# Side-chain substitutions in a minibinder for a RelE/StbE family toxin

The target is an mRNA interferase toxin of the RelE/StbE family, part of a type II toxin-antitoxin system from Candidatus Beckwithbacteria. The site lies in its N-terminal portion and spans the start of the chain, a strand and the helices that follow.

Target sequence: MTGKTVKIEFSSAFSRHLKKLNPQIRKKLPALMVIFSGDPFHRRLKTHKLTGKLKDKYTFSLAPNLRIVFTFIDNNQTALFIDIGAHNQVYR

The binder was a 65-residue miniprotein that met this site with two helices and the loop between them.

Starting binder sequence: SREARIAHLKAAREIIRQLAEVLKAPAEFEGDRETEEDKEDNREFVRELEAMEAEAQRLLTIAEQ

The predicted pose of the binder on its target:
Amino acid sequence: MTGKTVKIEFSSAFSRHLKKLNPQIRKKLPALMVIFSGDPFHRRLKTHKLTGKLKDKYTFSLAPNLRIVFTFIDNNQTALFIDIGAHNQVYR
Amino acid sequence: SREARIAHLKAAREIIRQLAEVLKAPAEFEGDRETEEDKEDNREFVRELEAMEAEAQRLLTIAEQ
């Protein structure tokens, strides 16, 4: 391990969705965020870049059909978690 | 390495703190109001996060000796 980690920040939209997220799915989030902080492109996350109006944003998998949308800020040192939702919802 | 382990433990502790802070914050809008069951579920998860934070801190103390 190199000791380099990506900082994580939350938007207000992400925070609102987190508070209402299914408890069983929510329990997965701490471990996934630790993996993400070490490598946002870790194979378990299935991270990919979005296109179109969301061309500078990415998603990673939290659960089947449930993804987190994020973008890199601060010269790629920080990831801002923007939203949680099904594929068609995160496109908005 | 010891330094990498310390960095990862510090990152984990911060992530845990961030999640707990969100769950403790009151709803800002009427449409975002939580049910009593939601509030109870969130309090339980906060307790779990606080236990995880305490364990991360314990491991950090050991690693930094």

All structures and binding effects described here were predicted by computation, not measured. Each candidate was made from the best design so far, called the baseline, and every substitution was in the binder.

1. Benchmarked against the starting baseline, the candidate with L19W and R33Q ranked far lower for predicted binding. Binder L19, in the first helix, had rested against target F10, P30 and M33, while loop residue R33 only grazed target K20. The candidate could not be placed reliably on the target. Tryptophan may have been too bulky for that hydrophobic patch, though neither change was tested alone.

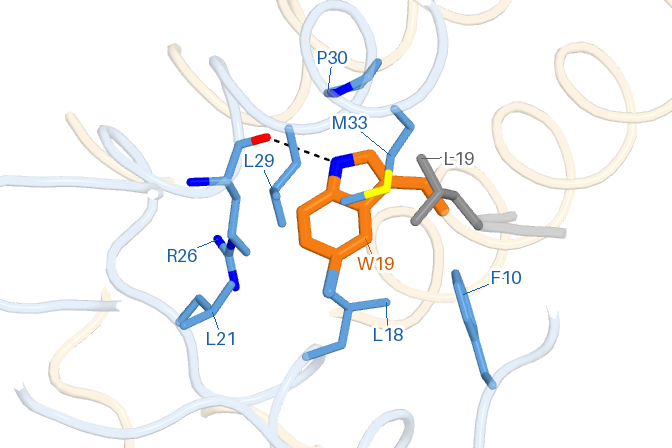
L19W with the old side chain in gray, the new one in orange and target residues, including F10, P30 and M33, in blue. These views use one predicted model apiece and draw its polar contacts as dashes; the text follows the consensus of the predictions, so the two can differ.

2. Grafting A4V and P26I onto the baseline greatly loosened its predicted grip. Binder A4, in the first helix, and P26, in the loop, had only brushed target G3 and K19, respectively. No dependable binding arrangement emerged, and such faint contacts did not explain why. Losing proline may have altered the loop's shape.

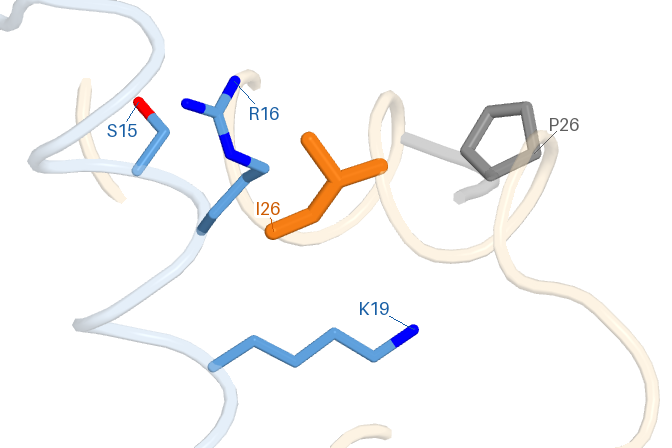
P26I near target S15, R16 and K19.

3. The Q18F candidate roughly matched the baseline in predicted binding. Binder Q18, in the first helix, had hydrogen-bonded to the backbone of target I8 and leaned on target F10. Phenylalanine lay against target E9, F10 and M33 instead, while binder I15 and V22 lost some contacts. The gains and losses appeared to cancel.

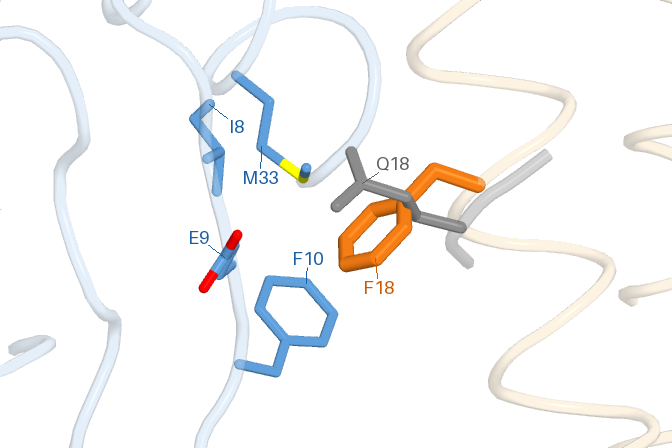
Q18F beside target I8, E9, F10 and M33.

4. Compared with the baseline, Q18K ranked higher for predicted binding. Lysine gave up glutamine's backbone hydrogen bond but ran along target I8, E9 and F10 and formed a salt bridge with E9. A long hydrocarbon stem with a positive tip probably suited this strand, which offered both nonpolar surface and an acid. Q18K was carried forward.

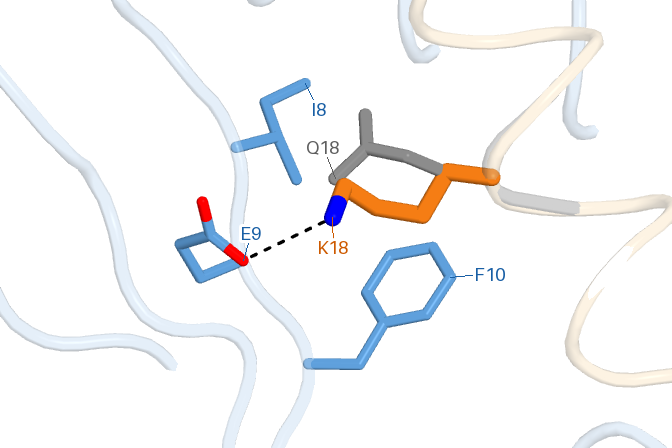
Q18K beside target I8, E9 and F10.

5. Adding A11L and K18N sharply weakened the baseline's modelled hold. In the first helix, leucine kept alanine's contact with target T5 and also reached target V34 and S37. The short, neutral asparagine lost lysine's packing and its salt bridge with target E9. That loss was a plausible cause, although the larger leucine could also have shifted the helix.

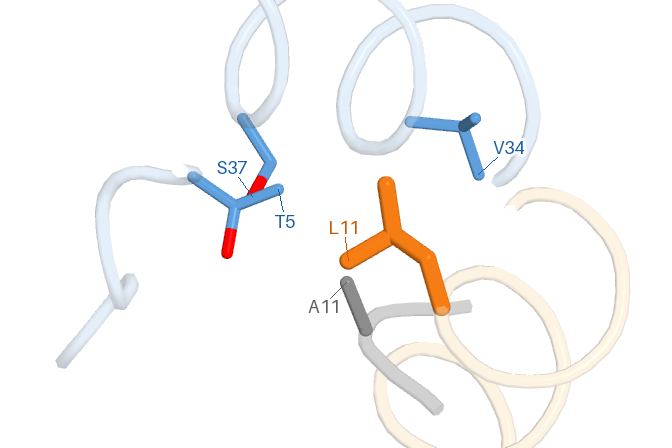
A11L with target T5, V34 and S37.

6. The pair A27L and D41E underperformed the baseline in predicted binding. Leucine in the loop settled against target K19, and glutamate in the second helix kept aspartate's contact with target P23. Elsewhere, binder D32 lost its salt bridge with target R16, and binder R33 its backbone hydrogen bond to target K20, suggesting a disturbed loop.

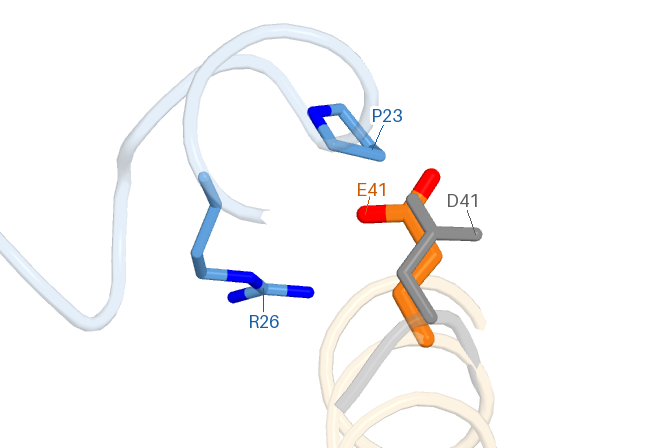
D41E near target P23 and R26.

7. Set against the baseline, H8Y with V22W ranked far lower for computed binding. Binder H8, in the first helix, had touched target M1 and T5 and hydrogen-bonded to the backbone of target T2; tyrosine met target V34 instead. Tryptophan kept valine's target partners, F10, S15, L18 and K19, and added a hydrogen bond to S15. However, binder K18 lost its packing along the strand, so either large ring may have displaced the helix.

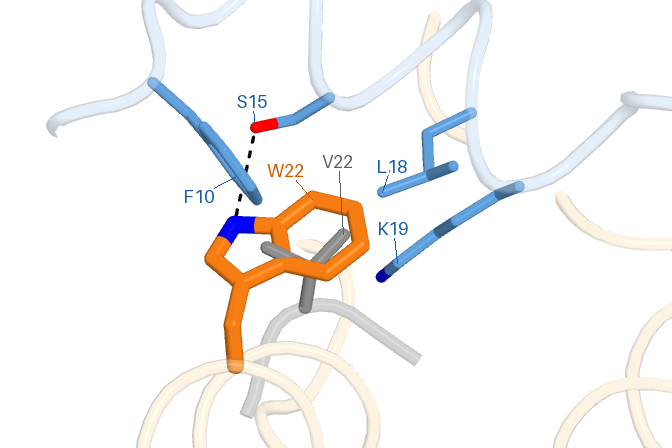
V22W among target F10, S15, L18 and K19.

8. Introducing A4E and D32W loosened the baseline's predicted grip. Position 4 exchanged contact with target T2 for M1 and G3. In the loop, tryptophan lay against target K20 but could not replace aspartate's salt bridge with target R16. Removing an acid from beside these basic residues may have been the cost.

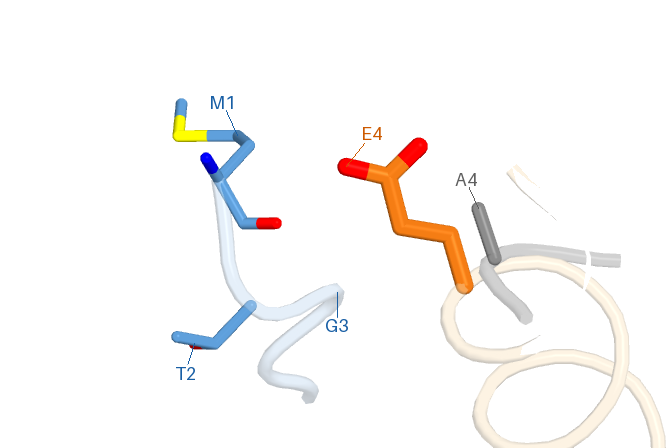
A4E near target M1, T2 and G3.

9. G31E stood about level with the baseline in predicted binding. Neither glycine nor glutamate made a lasting target contact from this loop position, so the added charge apparently found no partner.

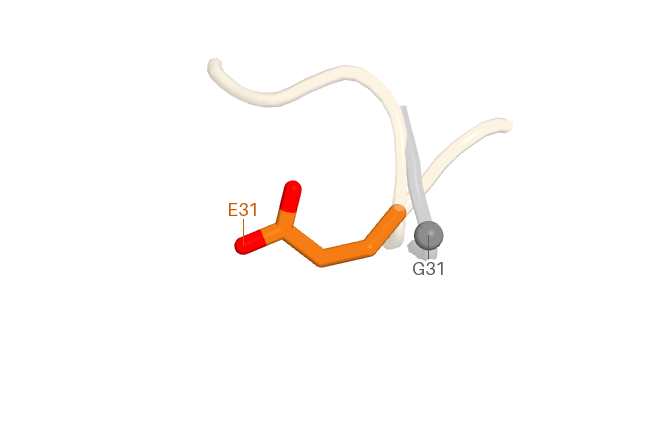
G31E, with no target residue close enough to be drawn.

10. Benchmarked against the baseline, F29E ranked about equally for predicted binding. Neither side chain engaged the target consistently from the loop. Binder R33 lost its backbone hydrogen bond to target K20, which suggested that this bond mattered little on its own.

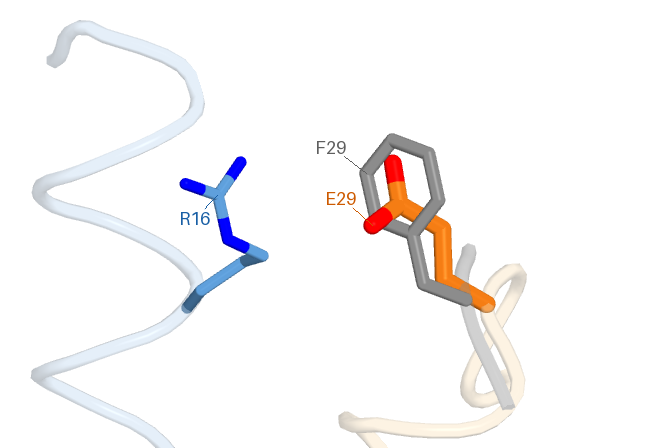
F29E near target R16.

11. Grafting L23F onto the baseline improved its predicted grip. At the end of the first helix, leucine had contacted target K19, whereas phenylalanine spread across target L18, K19 and R26. Its broad ring probably fitted well against leucine and the long stems of the basic residues. Binder L19 also traded target L18 for L29, and binder D32 moved its salt bridge from target R16 to K20. L23F joined Q18K in the baseline.

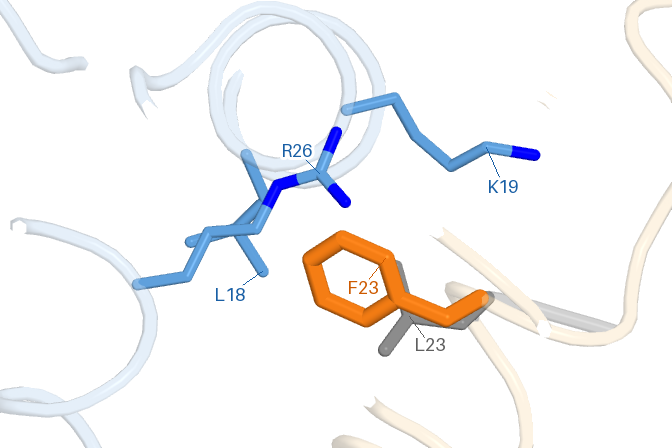
L23F with target L18, K19 and R26.

12. Together, P26D and F45E fell far short of the baseline in predicted binding. Binder F45, in the second helix, had covered target R26 and P30. Glutamate replaced that packing with a salt bridge to R26, while binder N42 lost its hydrogen bond to the same arginine. The loop's new aspartate found no stable partner. Lost aromatic packing, lost proline rigidity or both could have been responsible.

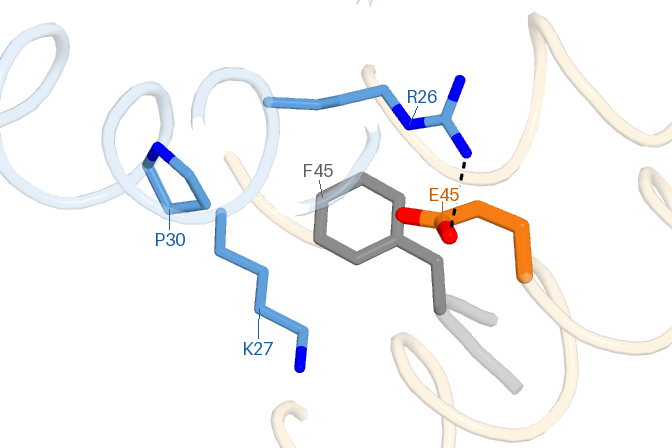
F45E beside target R26, K27 and P30.

13. Relative to the baseline, I15H with F23Y ranked lower for predicted binding. Binder I15, in the first helix, had nestled among target I8, M33 and V34. Histidine touched target K7, I8 and M33 and hydrogen-bonded to target S37. Tyrosine kept phenylalanine's contacts and added a hydrogen bond to the backbone of target L18. The new bonds may not have repaid the cost of burying polar groups.

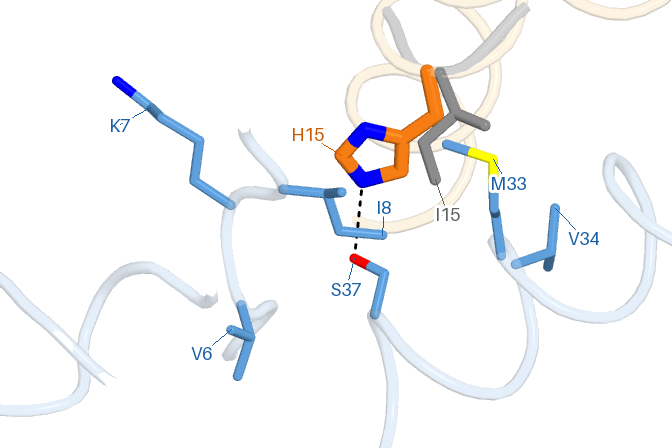
I15H among target K7, I8, M33, V34 and S37.

14. Putting F23D into the baseline greatly weakened its modelled hold. Aspartate formed a salt bridge with target R26 but abandoned the ring's packing across target L18, K19 and R26, and binder H8, K18 and L19 also lost contacts. Nonpolar coverage seemed to matter more here than matching the nearby charge.

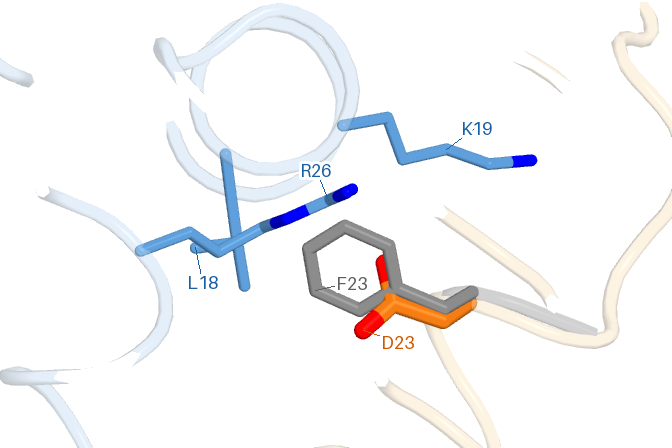
F23D with target L18, K19 and R26.

15. The A4N candidate roughly equalled the baseline in predicted binding. Alanine had only skimmed target G3, while asparagine touched target T2 and G3 and hydrogen-bonded to the latter's backbone. Chain ends are often mobile, which may be why these contacts earned so little.

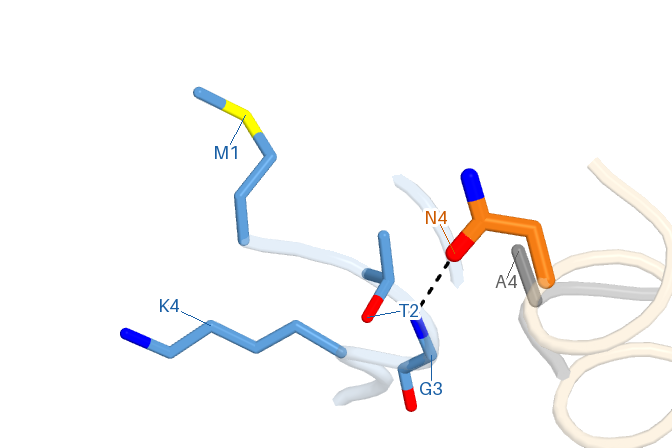
A4N near target M1, T2, G3 and K4.

16. Compared with the baseline, L19M ranked lower for predicted binding. Both side chains met target F10, L29, P30 and M33, and the mixed changes elsewhere offered no clear explanation. Branched leucine may have fitted this patch more snugly than flexible methionine.

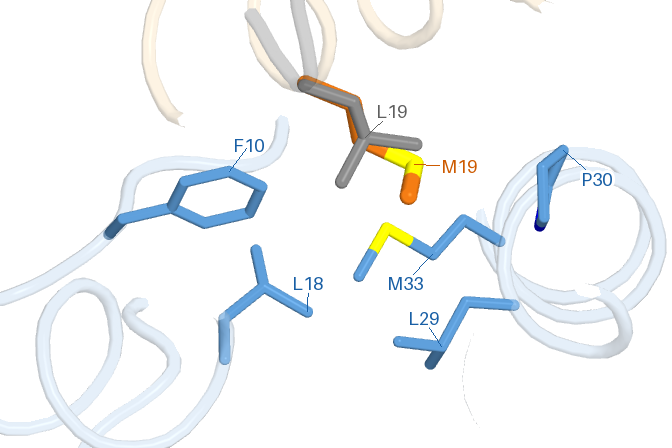
L19M among target F10, L18, L29, P30 and M33.

17. Grafting E21R onto the baseline left its predicted grip essentially unchanged. This first-helix position made no persistent target contact with either residue, which probably explained its tolerance of a reversed charge.

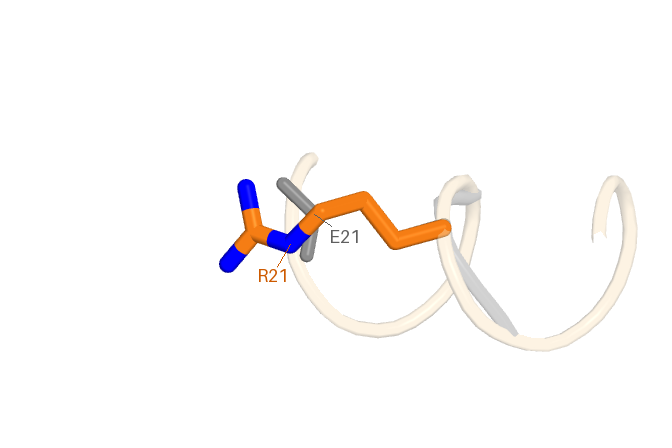
E21R, with no target residue near enough to appear.

18. D41N performed about as well as the baseline in predicted binding. Aspartate had sat just within reach of target P23 and R26, and the similarly sized asparagine rested against P23. The negative charge appeared dispensable here.

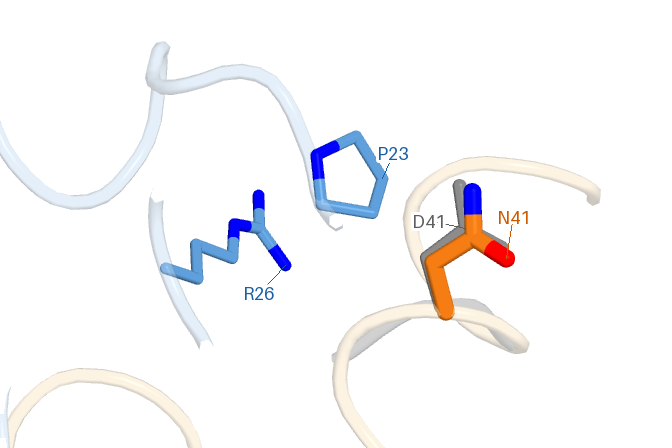
D41N near target P23 and R26.

19. Benchmarked against the baseline, I16F with G31E ranked higher for predicted binding. Neither original residue had held a target contact. Phenylalanine reached from the first helix to nonpolar target P30 and V34, while glutamate formed a salt bridge with target R16, as binder D32 did once again. G31E had been neutral in candidate 9, which pointed toward I16F, but that baseline differed and the glutamate had no partner then, so the credit remained uncertain. Both substitutions were kept.

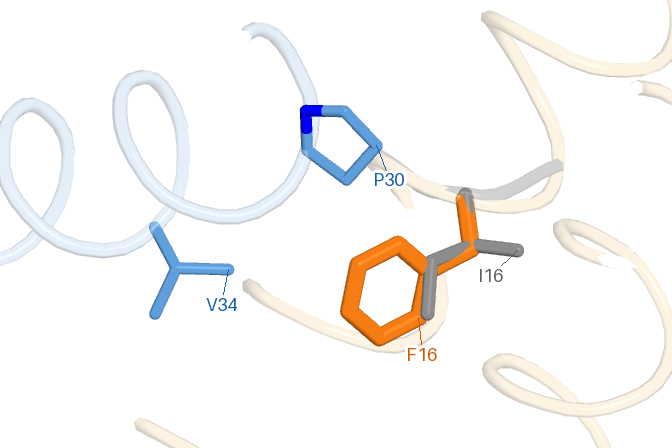
I16F beside target P30 and V34.

Candidate 19 was the best design overall, carrying I16F, Q18K, L23F and G31E. It ranked far above the start for predicted binding, and its interface was modelled with confidence.

Final binder sequence: SREARIAHLKAAREIFRKLAEVFKAPAEFEEDRETEEDKEDNREFVRELEAMEAEAQRLLTIAEQ

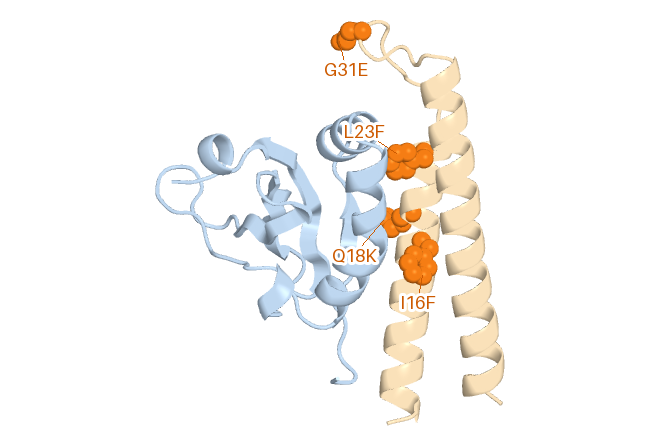
The final complex, with the target in pale blue, the binder in pale orange and side chains that differ from the start as orange spheres.

Against this target, the predictions favored a hydrophobic face on the binder's first helix. Branched I15, L19 and V22 covered the surface around target F10 and M33, flanked by aromatic F16 on target P30 and V34 and aromatic F23 on target L18, K19 and R26. From the second helix, binder F45, L49 and M52 gathered around target P30.

At the rim, they favored complementary charges: binder K18 opposite target E9, and acidic loop residues E31, D32 and E34 facing the target's basic R16, K19 and K20. Binder position 21 tolerated a charge reversal, and positions 4 and 41 accepted asparagine.

The clearest things to avoid were aspartate at binder position 23 and methionine at 19. Paired substitutions also cautioned, less directly, against tryptophan at 19, 22 or 32, polar residues at 15 or 45, asparagine at 18 and replacing H8 or P26. Overall, the predictions favored adding salt bridges where hydrophobic packing was preserved.